# Reading a nanobody interface, mutation by mutation

A tyrosine sits on a helix among a histidine, an arginine and a lysine, an aromatic ring in largely basic surroundings. It belongs to our target, an excisionase family DNA binding protein from Chitinophaga, and the binder facing it is a nanobody. Every structure here comes from a model, and every effect on binding is predicted by scoring those structures, with nothing measured.

The target sequence: MESIQIVSLSVAELQQMLDKCAQDAANKAVAHIMAVKHDPNEELTVADLADMFHCSKHTIYRRIKGHKISTVKVGRDIAVKRKFLDLIKKPVVTDK

The starting nanobody: EVQLVESGGGLVQPGGSLRLSCAASDYDVDLLDMGWYRQAPGKGREFVAAIDFYDNIYYADSVKGRFTISRDNSKNTVYLQMNSLRAEDTAVYYCAADEAGSGDYDYWGQGTQVTVSS

Backbone model:
């Protein structure tokens, strides 16, 4: 069993390390989102959006219609361009 | 899953009118591509009218100007108003629906008979 180096930390130092880890994770998540968003014309299907936002396809359809988002056909599905993701996040006034 | 029930068929004289209803359950009709098809005895299924997710309306040339498709979201129902009926309109009329963009209709009603006879 490899030895574990024990480092003595104050409560304040532990809190600063935890805050930095959370901030680094958030920055990495933002960087990954920004890399994915670099193509505003990428087509995301209703199924992709439902998976991405952890909601039903019904919710995605209602947001597309309620926000009057332009769609394109991708195979046998409809899709929205990535530039409309911020609208898809917003609930619609006619939410069921 | 979407369930569709047609009603309003019957016997009518040439020149008469009928209004078909297609009540949907378990899904909002304003989020569906919906259409009416008909099948006369010994013939294949023929497109009649449709209303899509974007509220665009389409008609077959043979019924344009005589038939009107509409949607009532409060009753979750799609209608086909059939005016100036002719003998060639005699058929079983089917309501069909699918989720927007699929291009095929996966859900069908049982059909309702329309007979135009003197």
């Amino acid at each position: 069993m490899e030895s574990i180096q024990i480092v003595s930390l104050s409560v304040a130092e532990l809190q600063q390390m935890l805050d930095k880890c959370a901030q680094d994770a958030a920055n990495k998540a933002v960087a990954h989102i920004m890399a994915v968003k670099h193509d505003p014309n990428e087509e995301l299907t209703v199924a992709d959006l439902a998976d991405m936002f952890h909601c039903s396809k019904h919710t995605i359809y209602r947001r597309i219609k309620g926000h009057k988002i332009s769609t394109v056909k991708v195979g046998r599905d409809i899709a929205v361009k990535r530039k409309f993701l911020d609208l898809i996040k917003k609930p619609v006034v006619t939410d069921k | 899953e979407v369930q569709l029930v047609e009603s309003g068929g019957g016997l009518v004289q040439p020149g008469g009118s009928l209004r078909l209803s297609c009540a949907a359950s378990d899904y909002d009709v304003d989020l569906l591509d919906m259409g009416w098809y008909r099948q006369a005895p010994g013939k294949g299924r023929e497109f009649v009218a449709a209303i899509d997710f974007y509220d665009n309306i389409y008609y077959a040339d043979s019924v344009k100007g005589r038939f009107t498709i509409s949607r009532d979201n409060s009753k979750n129902t799609v209608y086909l108003q059939m005016n100036s009926l002719r003998a060639e309109d005699t058929a079983v009329y089917y309501c069909a629906a699918d989720e927007a963009g699929s291009g095929d209709y996966d859900y069908w009603g049982q059909g309702t008979q329309v007979t135009v006879s003197s």

Numbering runs sequentially along each chain, with no antibody scheme. On the target, that tyrosine is Y61, joined in the helical part of the site by H58, R62, I64 and K65. K73, D77 and I78 lie in strands, and T71, G75, R76 and K96 in loops.

Mutations are always in the nanobody, whose binding loops are CDR1, CDR2 and CDR3. Each variant is built on, and compared with, the best design so far, which we call the baseline.

## 1. What does F53E+G101W do?

The variant scores below the baseline. F53, in CDR2, originally rests against the target's Y61, I64 and K65, while G101 in CDR3 only skims the region around the target's I78. The model cannot place the variant reliably, so its contacts are unknown. Putting a charge where a hydrophobic ring sat could be costly, as could crowding a glycine's spot with tryptophan.

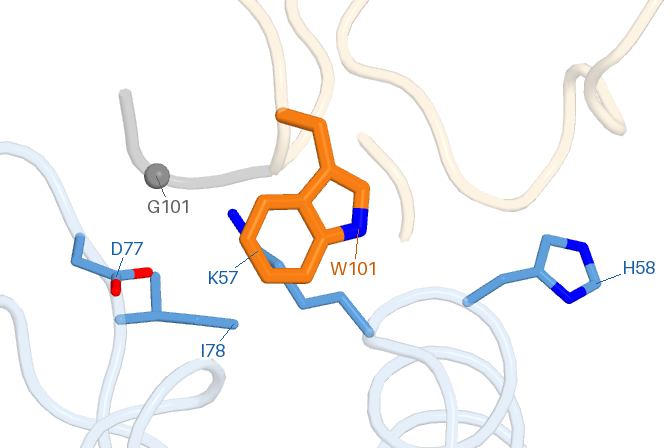
G101W, laid onto the earlier design's pose near K57, H58, D77 and I78, with the old side chain gray, the new one orange and target residues blue. In every panel, a dashed line is a polar contact in that particular model; the text follows the consensus of the predictions, so the two can differ.

## 2. How does A100P fare?

The calculation favors it. Alanine at this CDR3 position only grazes the target's Y61 and I78, whereas proline settles against both. Its ring offers more nonpolar surface to an aromatic and an aliphatic neighbor, and it may also steady the loop by restricting the backbone. A100P joins the baseline.

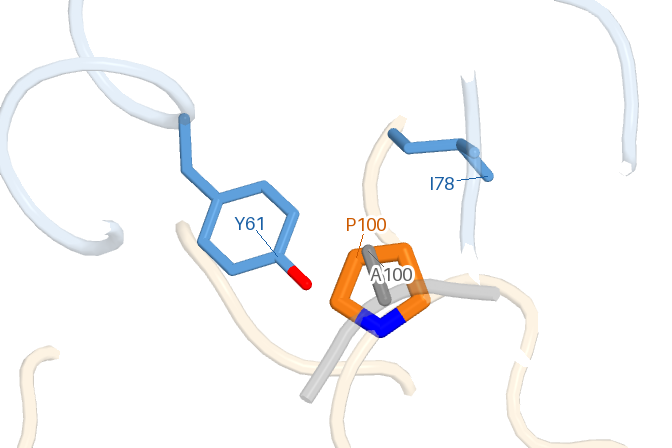
A100P beside the target's Y61 and I78.

## 3. What comes of E99Y+S102G+G103D?

These CDR3 mutations score about level with the baseline and are not kept. E99 has a salt bridge to the target's K57 and a hydrogen bond to Y61, and tyrosine gives those up while still leaning on Y61. Position 102 stays at the fringe of the target's R76, and D103 gains a salt bridge to the target's K73. Gains and losses may cancel, or none may matter much.

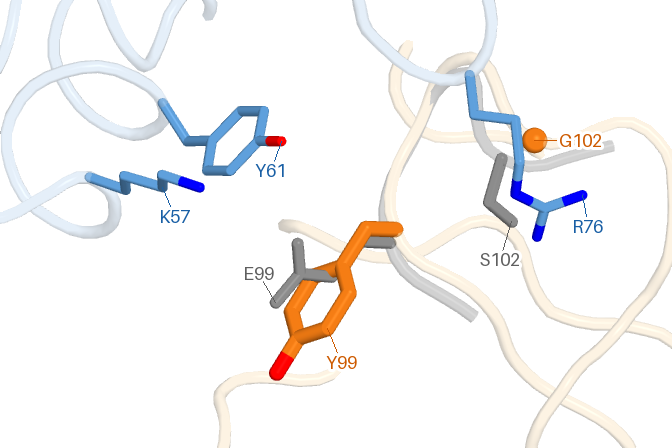
E99Y and S102G with the target's K57, Y61 and R76.

## 4. And G103D by itself?

The score is essentially unchanged, so the baseline stays. Glycine has no lasting contact here, and aspartate only brushes the target's K73, without the salt bridge seen in the previous variant. An acid near a lysine evidently does not guarantee a useful pairing.

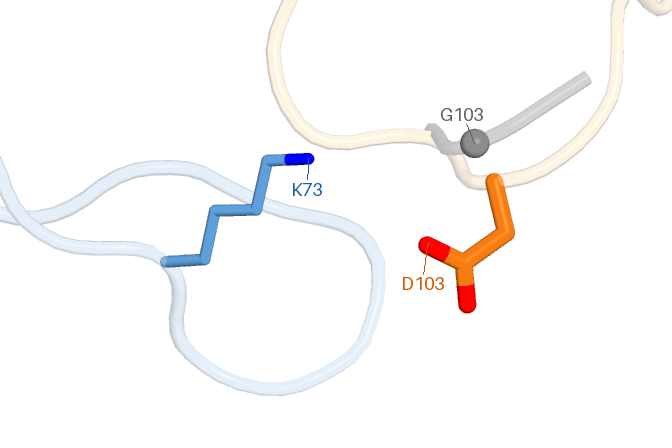
G103D near the target's K73.

## 5. What happens with P100A+S102G?

The calculation strongly disfavors the pair and finds no dependable binding arrangement. Reverting P100 removes the ring that fits against the target's Y61 and I78, while S102 has only a marginal contact with the target's R76 to lose. S102G was tolerated in variant 3 with proline present, so perhaps losing proline and adding glycine together leave CDR3 too flexible.

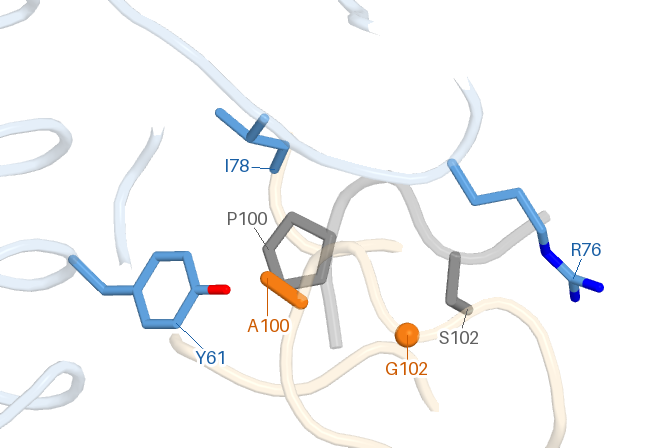
P100A and S102G with the target's Y61, R76 and I78.

## 6. Where does Y27S+G103Y+D104N land?

It lands below the baseline. In CDR1, Y27 lies against the target's H58, a contact the short serine does not maintain. In CDR3, neutral N104 loses the salt bridge D104 made to the target's R76, and Y103 gains only a glancing touch on the target's G75. Either loss could contribute to the drop.

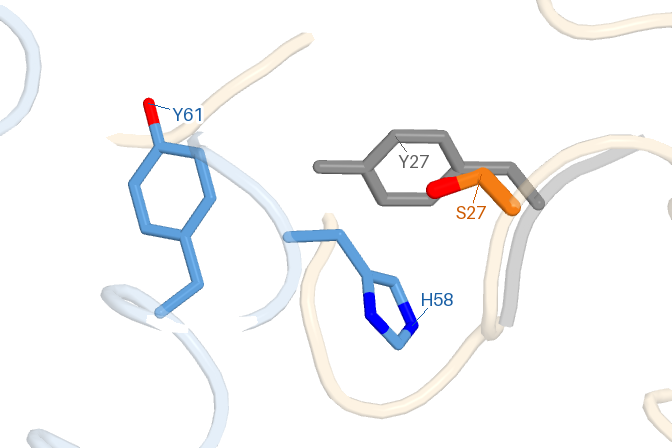
Y27S near the target's H58 and Y61.

## 7. What about E99W+P100A+D104N?

This CDR3 combination is disfavored. W99 holds none of glutamate's contacts with the target's K57 and Y61, A100 keeps just a faint contact with I78, and N104 again lacks the bridge to R76. Over in CDR1, Y27 also leaves the target's H58. Undoing A100P is a likely contributor, since that position has been tested alone, but it need not be the whole story.

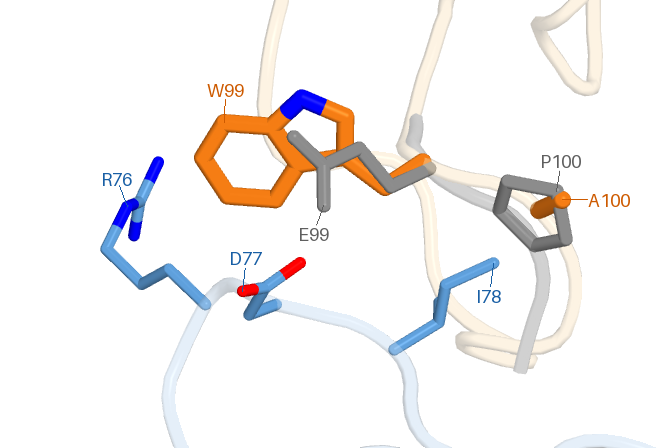
E99W and P100A near the target's R76, D77 and I78, with the old binder laid onto the new pose.

## 8. What is the effect of D104Q?

It scores roughly the same as the baseline and is set aside. The salt bridge from CDR3 to the target's R76 gives way to a slight contact from neutral glutamine. That bridge therefore looks dispensable, which suggests that losing it was not the main trouble in variants 6 and 7.

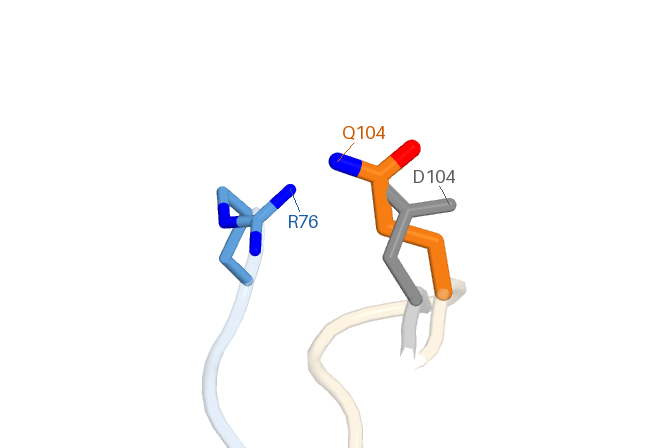
D104Q beside the target's R76.

## 9. How does D28L+D30G+G103A compare?

It scores far below the baseline, and no trustworthy complex emerges. In CDR1, D28 and D30 both form salt bridges with the target's R62. D28 also hydrogen bonds to H58, and D30 has a backbone hydrogen bond with K65. Stripping both acids from this basic patch seems a likelier cause than adding a methyl group at position 103, which had no stable contact.

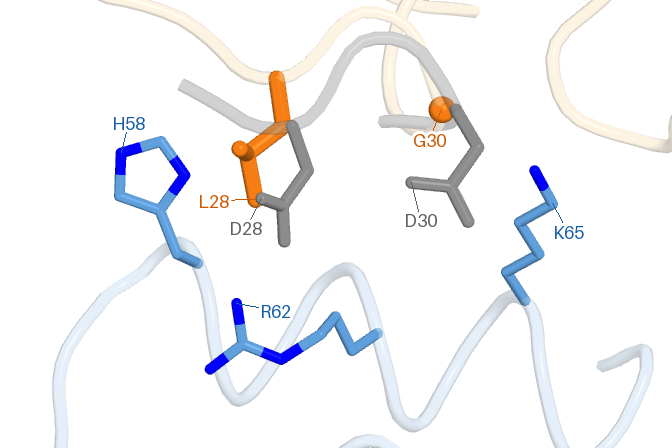
D28L and D30G with the target's H58, R62 and K65.

## 10. What does D55Y change?

This single CDR2 mutation is heavily disfavored. D55 forms a salt bridge with the target's K65, and with tyrosine in its place the model cannot settle on how the proteins meet. The charge may matter especially because the nanobody's own framework R71 sits close to that lysine, and an acid could ease their repulsion. Tyrosine's bulk may also be at fault.

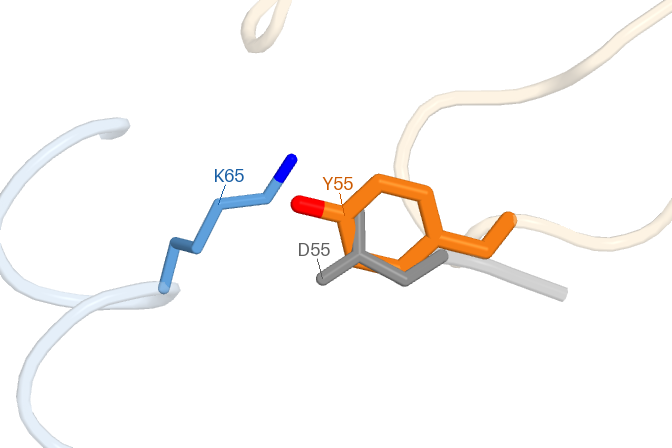
D55Y beside the target's K65.

## 11. How does the calculation treat E99H+S102R?

The pair scores above the baseline, and both CDR3 mutations are carried forward. H99 gives up the bridge to the target's K57 and the hydrogen bond to Y61, remaining only lightly in touch with that ring. R102 lies along the target's R76, which serine scarcely reached, and hydrogen bonds to its backbone.

Two positive charges are now close together, but arginine's long chain and hydrogen bond donors may more than compensate. R102 makes the visible new contacts, though neither mutation is tested alone.

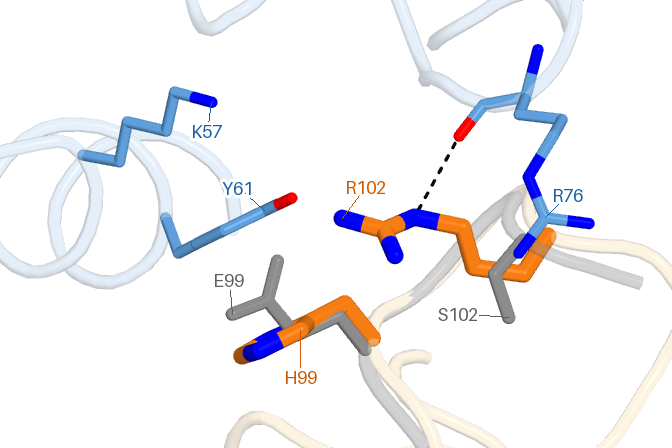
S102R and E99H with the target's K57, Y61 and R76.

## 12. What follows from D33N+D98A+G103D?

The calculation favors this trio, which becomes the baseline. Position 33 in CDR1 has no persistent target contact before or after. In CDR3, A98 loses a marginal contact with the target's R76, while D103 forms a salt bridge to the target's K73.

It is tempting to credit that bridge, but it also appeared in variant 3 without a gain, and G103D alone was neutral. The changed neighbors may position it better, or removing the other acids may help in ways the contacts do not show.

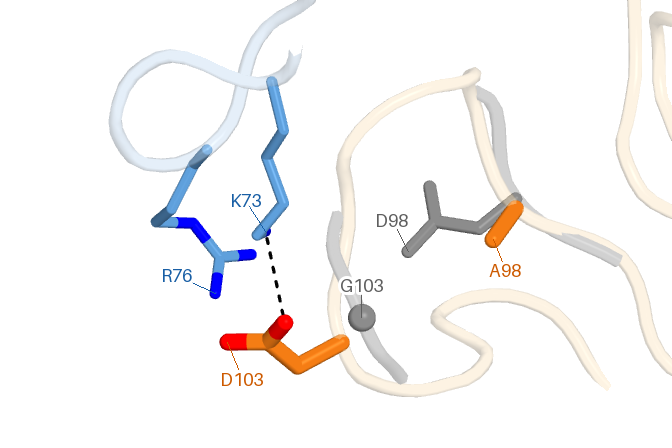
G103D and D98A with the target's K73 and R76.

## 13. How does Y27V+D30H+Y54N turn out?

It falls well below the baseline. In CDR1, V27 loses the target's H58, and H30 keeps the backbone hydrogen bond with K65 but not the bridge to R62. In CDR2, N54 drops tyrosine's hydrogen bond to the target's T71.

Unchanged residues suffer too: D28 loses its bridges to the target's R62 and K96, and D106 in CDR3 loses its bridge to R76. The interface appears to loosen broadly, with no single mutation clearly responsible.

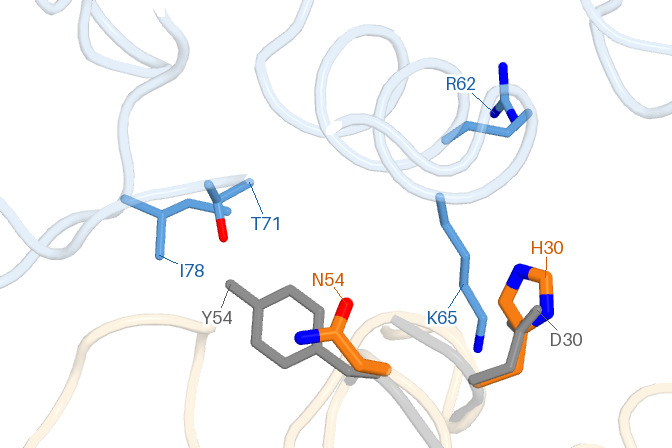
D30H and Y54N with the target's R62, K65, T71 and I78.

## 14. What do we get from L31F+D106L?

The variant is strongly disfavored, with no reliable placement on the target. L31 in CDR1 nestles among the target's H58, Y61 and R62, where a larger, rigid ring may not fit. Leucine at 106 cannot supply the charge that CDR3's aspartate offered the target's R76. Either change could be behind the result.

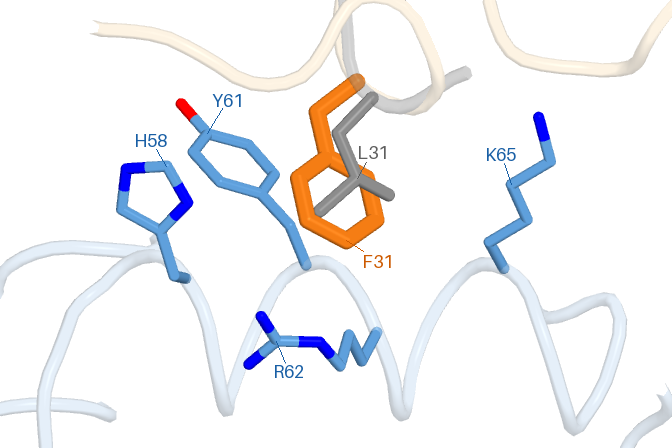
L31F among the target's H58, Y61, R62 and K65.

## 15. Where does Y27W+F53S rank?

It scores much lower than the baseline. W27 actually broadens CDR1's contact, from the target's H58 alone to K57, H58 and Y61, and D30 picks up a salt bridge to K65.

CDR2, however, loses much of its hold. S53 retains the backbone hydrogen bond with the target's K65 but not the ring's contacts with Y61, I64 and K65. The nanobody's Y54 and D55 also lose their links to the target's T71 and K65, respectively. The phenylalanine may be what seats this loop, although the paired mutation leaves that unproven.

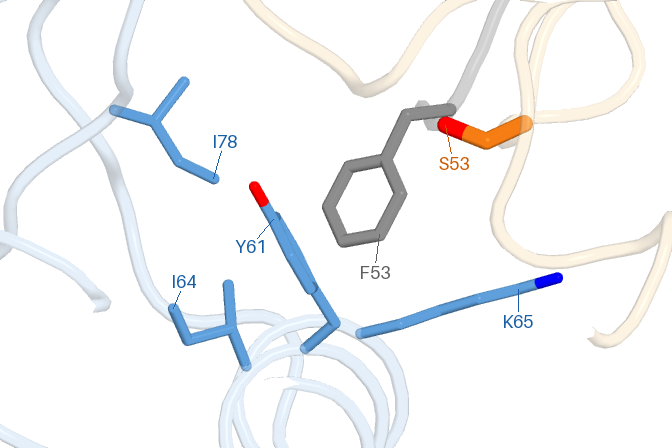
F53S with the target's Y61, I64, K65 and I78.

## 16. What is the result of L31E+F53W+Y54H?

The calculation disfavors it sharply and yields no convincing complex. L31E puts a charge into CDR1's snug contact with the target's H58, Y61 and R62. In CDR2, F53W enlarges the ring facing the target's Y61 and I64, and Y54H shortens the side chain that reached T71. Their effects cannot be separated, but staying aromatic at 53 and 54 is not enough to preserve this variant's fit.

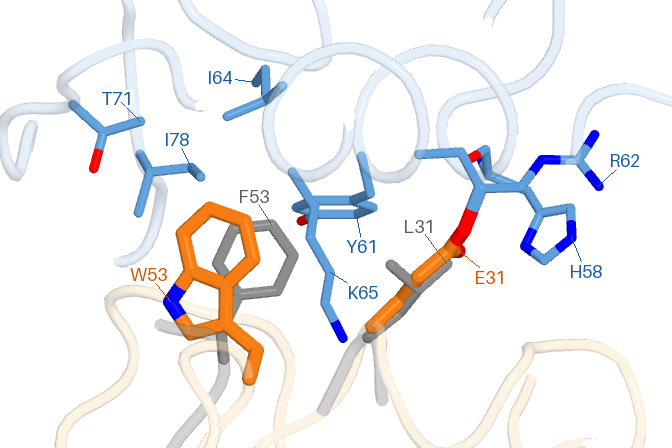
F53W and L31E with the target's H58, Y61, R62, I64, K65, T71 and I78.

## What this target wants from a binder

The best design is variant 12, carrying D33N+D98A+E99H+A100P+S102R+G103D. It scores far above the starting nanobody, and its predicted interface is of moderate confidence.

The final sequence: EVQLVESGGGLVQPGGSLRLSCAASDYDVDLLNMGWYRQAPGKGREFVAAIDFYDNIYYADSVKGRFTISRDNSKNTVYLQMNSLRAEDTAVYYCAAAHPGRDDYDYWGQGTQVTVSS

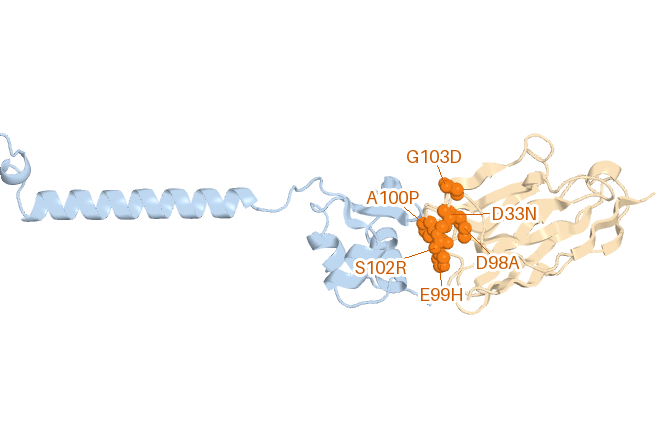
The whole final complex, with the target pale blue, the nanobody pale orange and side chains that differ from the start as orange spheres.

The predictions favor well-fitted nonpolar side chains around the target's Y61. The nanobody supplies L31, F53 and P100, with F53 also reaching the target's I64 and P100 its I78. Proline at 100 has the most direct support. At the edges, the nanobody's Y27 meets the target's H58, and its Y54 hydrogen bonds to T71.

They also favor acids facing the basic helix: the nanobody's D28 and D30 at the target's R62, and D55 at K65, where a lone swap to tyrosine is very costly. Farther along, the preferred CDR3 has R102 against the target's R76, D103 paired with K73 and D106 paired with R76, though these are supported only in combination. The nanobody's salt bridges from E99 and D104 appear optional.

The changes to avoid, according to these predictions, are removing the helix-facing acids, reverting P100, and resizing or charging L31 and F53. Every variant that alters either of those last two scores lower, though always with other mutations present.